Designing a nanobody against an archaeal prefoldin subunit

A tyrosine stands out from a helix of the archaeal prefoldin alpha subunit, its broad ring offering a surface to lean on and its hydroxyl a partner for hydrogen bonds. Around it lie the mixed polar and hydrophobic side chains that our nanobody faces. The structures here are models, so take every effect on binding as a prediction drawn from them.

The target sequence: MATNQEQFEVLAAEANYHQRYAQDIQNQMQALNQVEAEMDRTLQALASLKDGKSSMFNIGSGVFVRGELKQVNRLMLNVGANVMVEKDPAGATEFLNEKKKELADARQELLQSMHAISSRLKEIDDEARRILKSERRE

The starting nanobody: QVQLVESGGGLVQPGRSLRLSCAASGYISRSGYMAWYRQAPGKQRELVASIIVGIVINYADSVKGRFTISRDNGKNTVYLQMNSLKPEDTAVYYCNVLPPGYWGQGTQVTVSS

This is the structural model for those sequences.
């Protein structure tokens, strides 16, 4: 059994590990982007919220009922762990903007992690190439 | 320098529940990614659940509806509530935190008759 074959197997396993880890992080970044987009839509809805506004409410299986909004200055927010807090639209907007700042920070941290993983994969590729070069000396 | 300590593993019968905890000793970014991974013998480590800022949550398809990830906002602790456990859930469960990529030592979960 060649020592170089064992080294390639170790490098391949490490590369596979980092590639899977990077894929997990990329999937989380896509999920993060979707949550941010949902928050942007909610912020737009908060800006146009009015008592008496006609809306369609889905009650399941594609069945909708028409209704009107009431008491739109008394919103209920889930602020985590199913704790519900009453806020007006300005308070809800402030809460969502604070959460968007946290998501932006998280995105930056995930991007830095992806950069580190890419660098590690490059190092693995370089090591594999060095082993191939050393084989010609034997 | 941060250490992650997993706890709550054990041997249980199928259909039972376990709650895993992961406590961090040191600074963890509030914006950080926290996750549970697992590795069964002879298999690759796989993502089980992840949470970002308490609101962006993802689950592996094999655990959806049975497992719940949560984070204590006042503490550097992440939890994994595991209900309706199956023999295929048998693995070492690892806590993971980004940045920079801290891993715990793992806690064994064994689901067997």
């Amino acid at each position: 059994m060649a020592t170089n074959q064992e080294q390639f197997e170790v490098l391949a396993a490490e590369a596979n590990y980092h590639q899977r880890y990077a894929q997990d992080i990329q999937n989380q970044m896509q999920a993060l982007n979707q949550v941010e987009a949902e928050m942007d839509r909610t912020l737009q809805a908060l800006a146009s919220l009015k008592d008496g506004k006609s809306s369609m409410f889905n009650i399941g299986s594609g069945v909708f009922v028409r209704g009107e909004l009431k008491q739109v200055n008394r919103l209920m927010l889930n602020v985590g762990a199913n704790v519900m807090v009453e806020k007006d639209p300005a308070g809800a907007t402030e809460f969502l903007n604070e959460k968007k700042k946290e998501l932006a920070d998280a995105r930056q941290e995930l991007l830095q992690s992806m950069h580190a993983i890419s660098s590690r994969l490059k190092e693995i590729d370089d090591e594999a190439r060095r082993i191939l070069k050393s084989e010609r000396r034997e | 320098q941060v250490q992650l300590v997993e706890s709550g593993g054990g041997l249980v019968q199928p259909g039972r529940s376990l709650r895993l905890s992961c406590a961090a000793s040191g600074y963890i970014s509030r914006s950080g990614y926290m996750a549970w991974y697992r590795q069964a013998p002879g298999k690759q480590r796989e993502l089980v659940a992840s949470i970002i800022v308490g609101i962006v949550i993802n689950y592996a398809d094999s655990v959806k509806g049975r497992f719940t990830i949560s984070r204590d906002n006042g503490k550097n602790t992440v939890y994994l509530q595991m209900n309706s456990l199956k023999p295929e859930d048998t693995a070492v469960y690892y806590c993971n935190v980004l940045p920079p990529g801290y891993w715990g030592q793992g806690t064994q979960v064994t689901v067997s008759s």

Numbering runs sequentially along each chain, without an antibody scheme, and that tyrosine is the target's Tyr21. Every mutation is in the nanobody, and each variant is built on and compared with the incumbent, the best design so far.

Begin with L98I. Leu98, in the nanobody's CDR3, rests against the target's Tyr21, Ile25 and Ser113. True or false: this variant is modelled to bind less tightly than the incumbent. Prediction: true, much less tightly. No reliable binding arrangement emerges. Isoleucine is just as hydrophobic but branches nearer the backbone, so shape probably matters here.

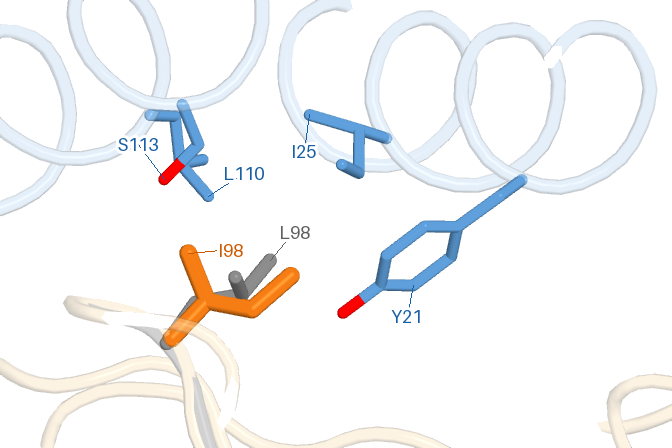
L98I near the target's Tyr21, Ile25, Leu110 and Ser113, with the old side chain gray, the new one orange and target residues blue. In every panel, a dashed line is a polar contact in that particular model; the description keeps to bonds found in a majority of the models.

Consider V53A, in CDR2, where valine touches the target's Glu102 and Leu103. In the model, does it tighten or loosen the complex? Prediction: it tightens the complex, and this variant becomes the incumbent. Alanine keeps contact with Glu102 and gives up Leu103. A smaller side chain may let the loop settle more comfortably, though the contacts alone do not explain the gain.

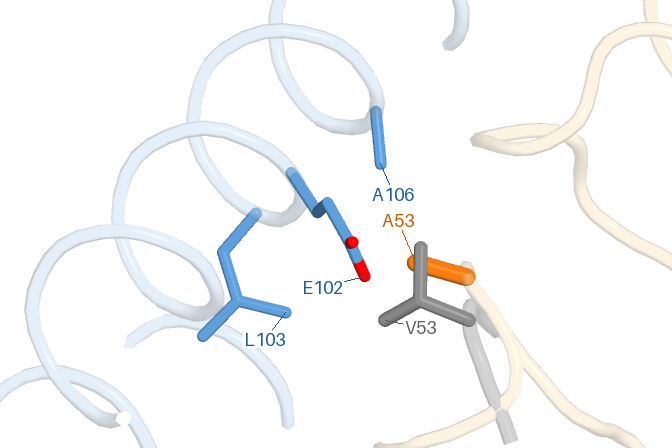
V53A with the target's Glu102, Leu103 and Ala106.

L98N puts an amide in place of the leucine lying against the target's Tyr21, Ile25 and Ser113. Is its computed effect on affinity positive, negative or null? Prediction: strongly negative. Asparagine hydrogen-bonds to Tyr21 and Ser113, but the hydrophobic packing is gone. Those bonds apparently cannot repay that loss and the cost of taking an amide out of water.

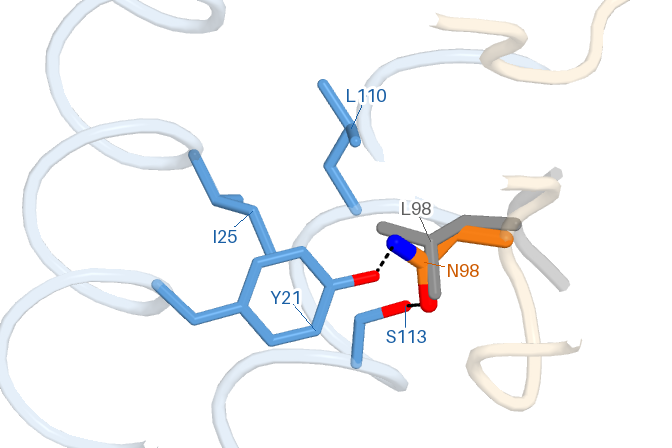
L98N with the target's Tyr21, Ile25, Leu110 and Ser113.

S50Y changes a CDR2 serine that nestles against the target's Gln28 and hydrogen-bonds to it. True or false: predicted binding is weaker than the incumbent's. Prediction: true, and by a wide margin. The model cannot place the nanobody with confidence. Tyrosine keeps a hydroxyl, but on a long ring that probably has no room here.

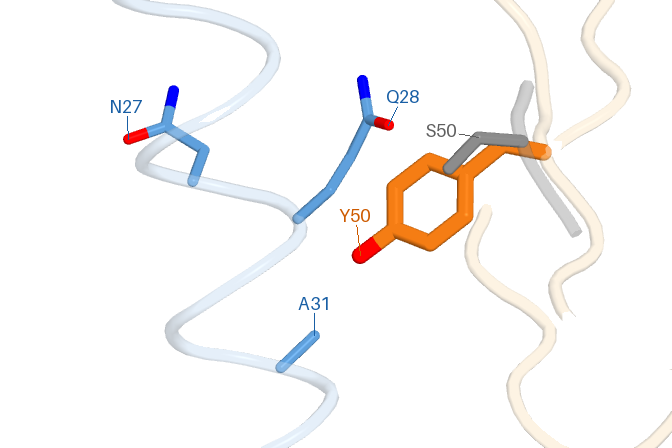
S50Y with the target's Asn27, Gln28 and Ala31.

Now take Y33K, in CDR1, where the tyrosine lies across the target's Gln28 and Leu110. Does the modelled complex tighten or loosen? Prediction: it loosens greatly. No dependable pose is found. A flexible, charged lysine is likely a poor substitute for a flat ring covering a leucine.

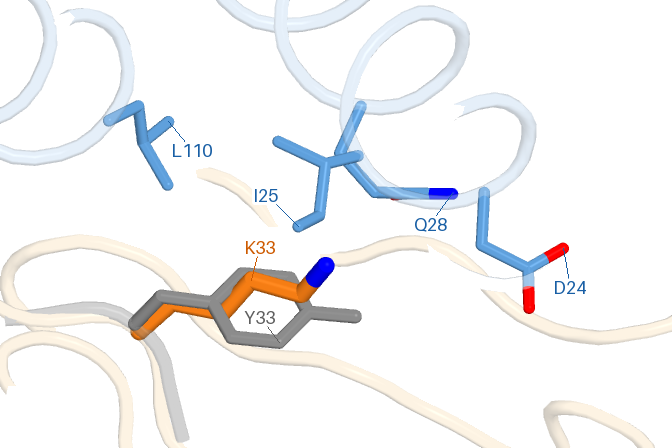
Y33K with the target's Asp24, Ile25, Gln28 and Leu110.

P99S replaces a CDR3 proline that leans on the target's Glu109. Is the expected effect on affinity positive, negative or null? Prediction: negative. Serine only grazes the target's Ser113. Elsewhere, the nanobody's Tyr33 gains a hydrogen bond to the target's Gln28, and its Ala53 backbone gains one to Lys99. But its Ser50 loses the bond to Gln28, Ile52 leaves Gln28, Val56 leaves Leu32, and Arg30 nears the target's like-charged Lys101. The harm may lie in this wider rearrangement.

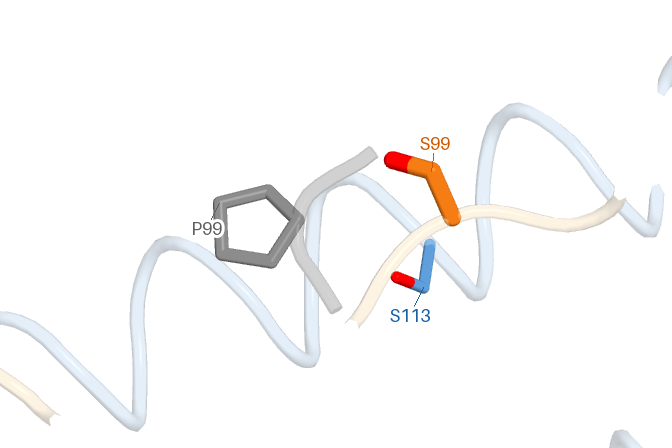
P99S with the target's Ser113.

I52A shortens a CDR2 isoleucine that, in the incumbent, contacts the target's Gln28 and Leu32. True or false: the variant should bind less tightly. Prediction: true, far less tightly. Its placement on the target is uncertain. A lone methyl group may leave a gap at the interface or give the loop too little support.

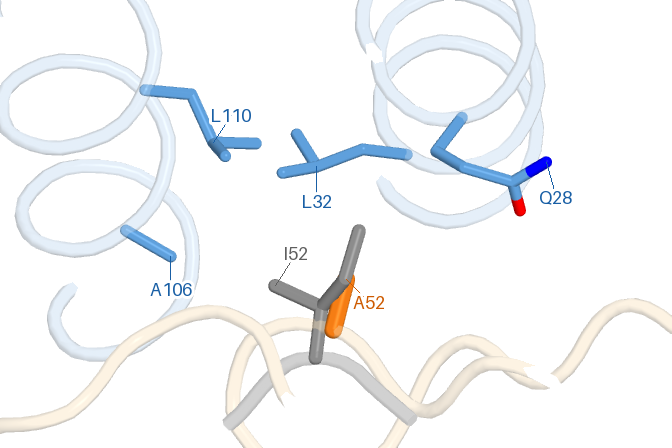
I52A with the target's Gln28, Leu32, Ala106 and Leu110.

S29K+Y33R+A53F alters CDR1 and CDR2 together. Ser29 hydrogen-bonds to the target's Glu109, Tyr33 covers its Gln28 and Leu110, and Ala53 touches its Glu102. Does the computed complex tighten or loosen? Prediction: it loosens sharply. The model settles on no convincing pose. Charge at position 33 and bulk at 53 are both plausible causes, but we cannot separate the mutations.

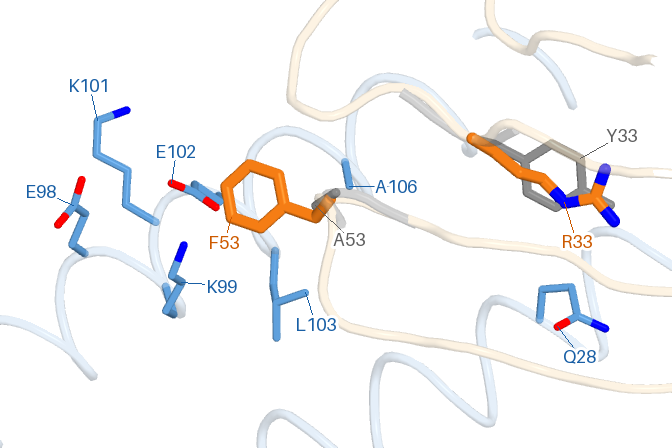
A53F and Y33R with target residues including Gln28, Lys99, Glu102 and Leu103.

Next comes S31A+Y33M+L98I. Ser31, in CDR1, touches the target's Asp105 and Ala106 and hydrogen-bonds to its Glu109. Tyr33 meets the target's Gln28 and Leu110, and Leu98 its Tyr21, Ile25 and Ser113. Is the modelled effect on affinity positive, negative or null? Prediction: heavily negative. No trustworthy complex forms. L98I alone is enough to do this, so we learn little about its companions.

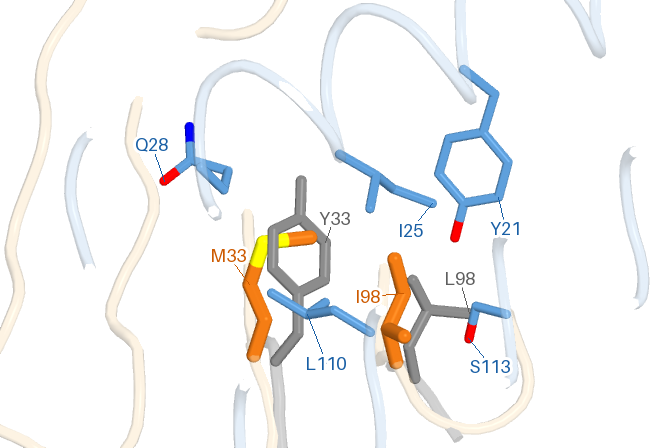
L98I and Y33M with the target's Tyr21, Ile25, Gln28, Leu110 and Ser113.

N58P changes a CDR2 asparagine that touches and hydrogen-bonds to the target's Gln28. True or false: modelled binding is weaker than the incumbent's. Prediction: true, much weaker. The nanobody finds no clear seat. Proline lacks a backbone NH and restricts the chain's angles, which could distort the strand facing Gln28.

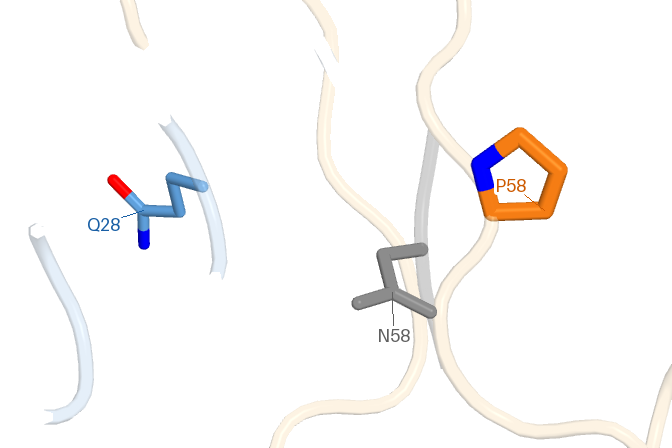
N58P with the target's Gln28.

S29R+Y33R+L98A replaces the serine bonded to the target's Glu109, the tyrosine over its Gln28 and Leu110, and the leucine against its Tyr21, Ile25 and Ser113. In the model, does the complex tighten or loosen? Prediction: it loosens drastically. No binding mode is well defined. Removing two large hydrophobic side chains is a likely cause, though no single mutation can be blamed.

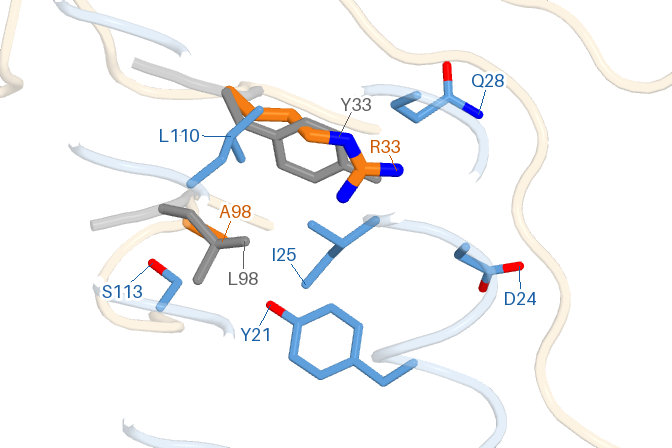
L98A and Y33R with target residues including Tyr21, Ile25, Gln28 and Leu110.

In S29A+S50G+A53I, the outgoing Ser29 and Ser50 hydrogen-bond to the target's Glu109 and Gln28 respectively, and Ala53 touches its Glu102. Is the computed effect on affinity positive, negative or null? Prediction: very negative. The pose is unresolved. Both hydroxyls disappear while position 53 grows, and any of these changes could contribute.

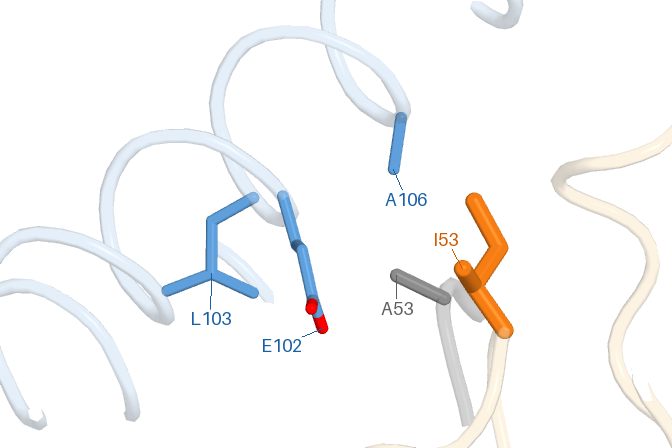
A53I with the target's Glu102, Leu103 and Ala106.

Turn to N58V+P99V+P100L. Asn58 bonds to the target's Gln28 and Pro99 leans on its Glu109, while Pro100, also in CDR3, has no lasting contact. True or false: the variant is expected to bind less tightly than the incumbent. Prediction: false; it binds more tightly and becomes the incumbent. Val58 still touches Gln28, without the hydrogen bond, and Val99 makes no consistent contact. Leu100 reaches the target's His18, Tyr21, Ala116 and Ile117.

Elsewhere, the backbones of the nanobody's Arg30 and Ser31 gain hydrogen bonds to Glu109, and its Tyr33 gains one to Gln28. Its Ser31 leaves the target's Asp105, and its Ile52 leaves Gln28 and Leu32. Burying leucine in a largely hydrophobic patch is an attractive explanation, but the mutations arrive together and share the credit.

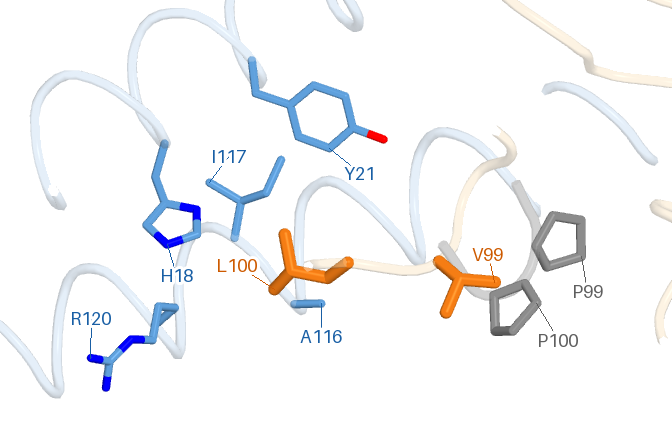
P100L and P99V with the target's His18, Tyr21, Ala116, Ile117 and Arg120.

S50V swaps out the CDR2 serine that still touches and hydrogen-bonds to the target's Gln28. Does the modelled complex tighten or loosen? Prediction: it loosens greatly. Valine touches Gln28 but cannot bond to it, and the nanobody shifts. Its Tyr33 leaves the target's Leu110, and its framework residues Tyr37 and Gln44 lose hydrogen bonds to the target's Asp24 and Asn16. Together with S50Y, this suggests that the position needs to be both small and polar.

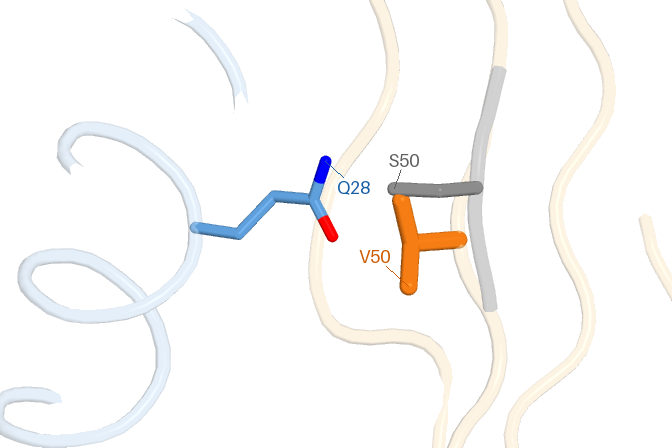
S50V with the target's Gln28.

Consider S29R+A53Y+L98F. In the incumbent, Ser29 hydrogen-bonds to the target's Glu109, the Ala53 backbone bonds to its Lys99, and Leu98 now lies against its Glu109 and Leu110. Is the expected effect on affinity positive, negative or null? Prediction: strongly negative. The model offers no credible arrangement. Every replacement is larger, so crowding is plausible, though we cannot say where.

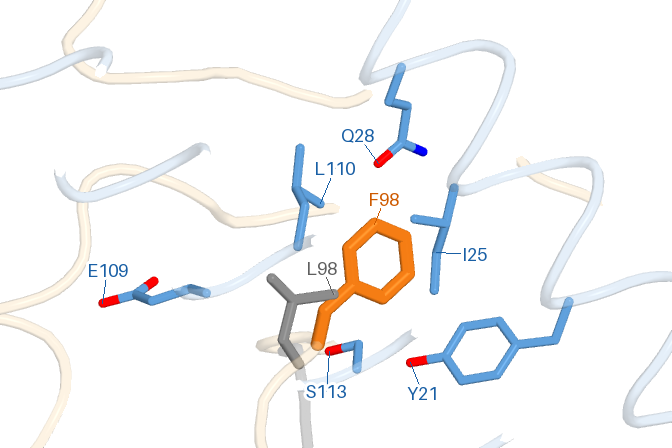
L98F with target residues including Tyr21, Ile25, Glu109 and Leu110.

The best design overall carries V53A+N58V+P99V+P100L. It is predicted to bind far better than the starting nanobody, with moderate confidence in the modelled interface.

Its sequence: QVQLVESGGGLVQPGRSLRLSCAASGYISRSGYMAWYRQAPGKQRELVASIIAGIVIVYADSVKGRFTISRDNGKNTVYLQMNSLKPEDTAVYYCNVLVLGYWGQGTQVTVSS

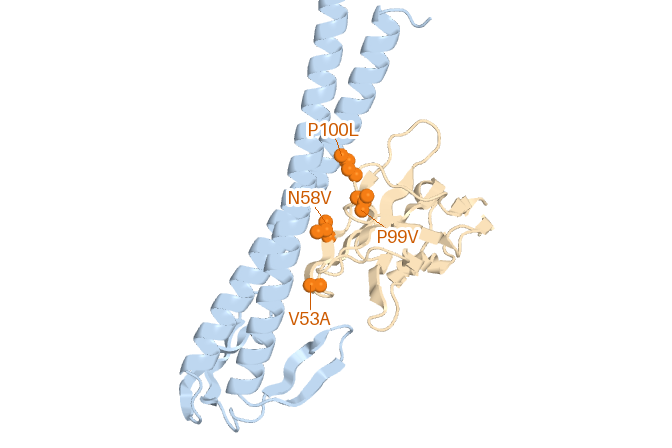
The final complex, with the target pale blue, the nanobody pale orange and the side chains that differ from the start as orange spheres.

So what does this target want? The predictions favor hydrophobic side chains in CDR3: leucine at nanobody position 98, beside the target's Glu109 and Leu110, and probably leucine at 100, on the patch around the target's Tyr21 and Ile117. Around the target's Gln28, they favor the ring of Tyr33 and the small hydroxyl of Ser50, with valine acceptable at 58 in the combination tried. They prefer alanine to valine at 53, and isoleucine to alanine at 52, even though Ile52 ends without a steady target contact.

The final model also relies on nanobody positions 29 to 31 hydrogen-bonding to the target's Glu109, and on Ile55 and Val56 covering its Lys99 and Leu32. The nanobody's Tyr37, Gln44, Asn96 and Trp103 bond to the target's Asp24, Arg20, Tyr21 and Tyr17 respectively, although these binder residues are never varied. The predictions argue against isoleucine or asparagine at 98, positive charge at 33, larger side chains at 50, proline at 58 and, more tentatively, serine at 99 or bulk at 53.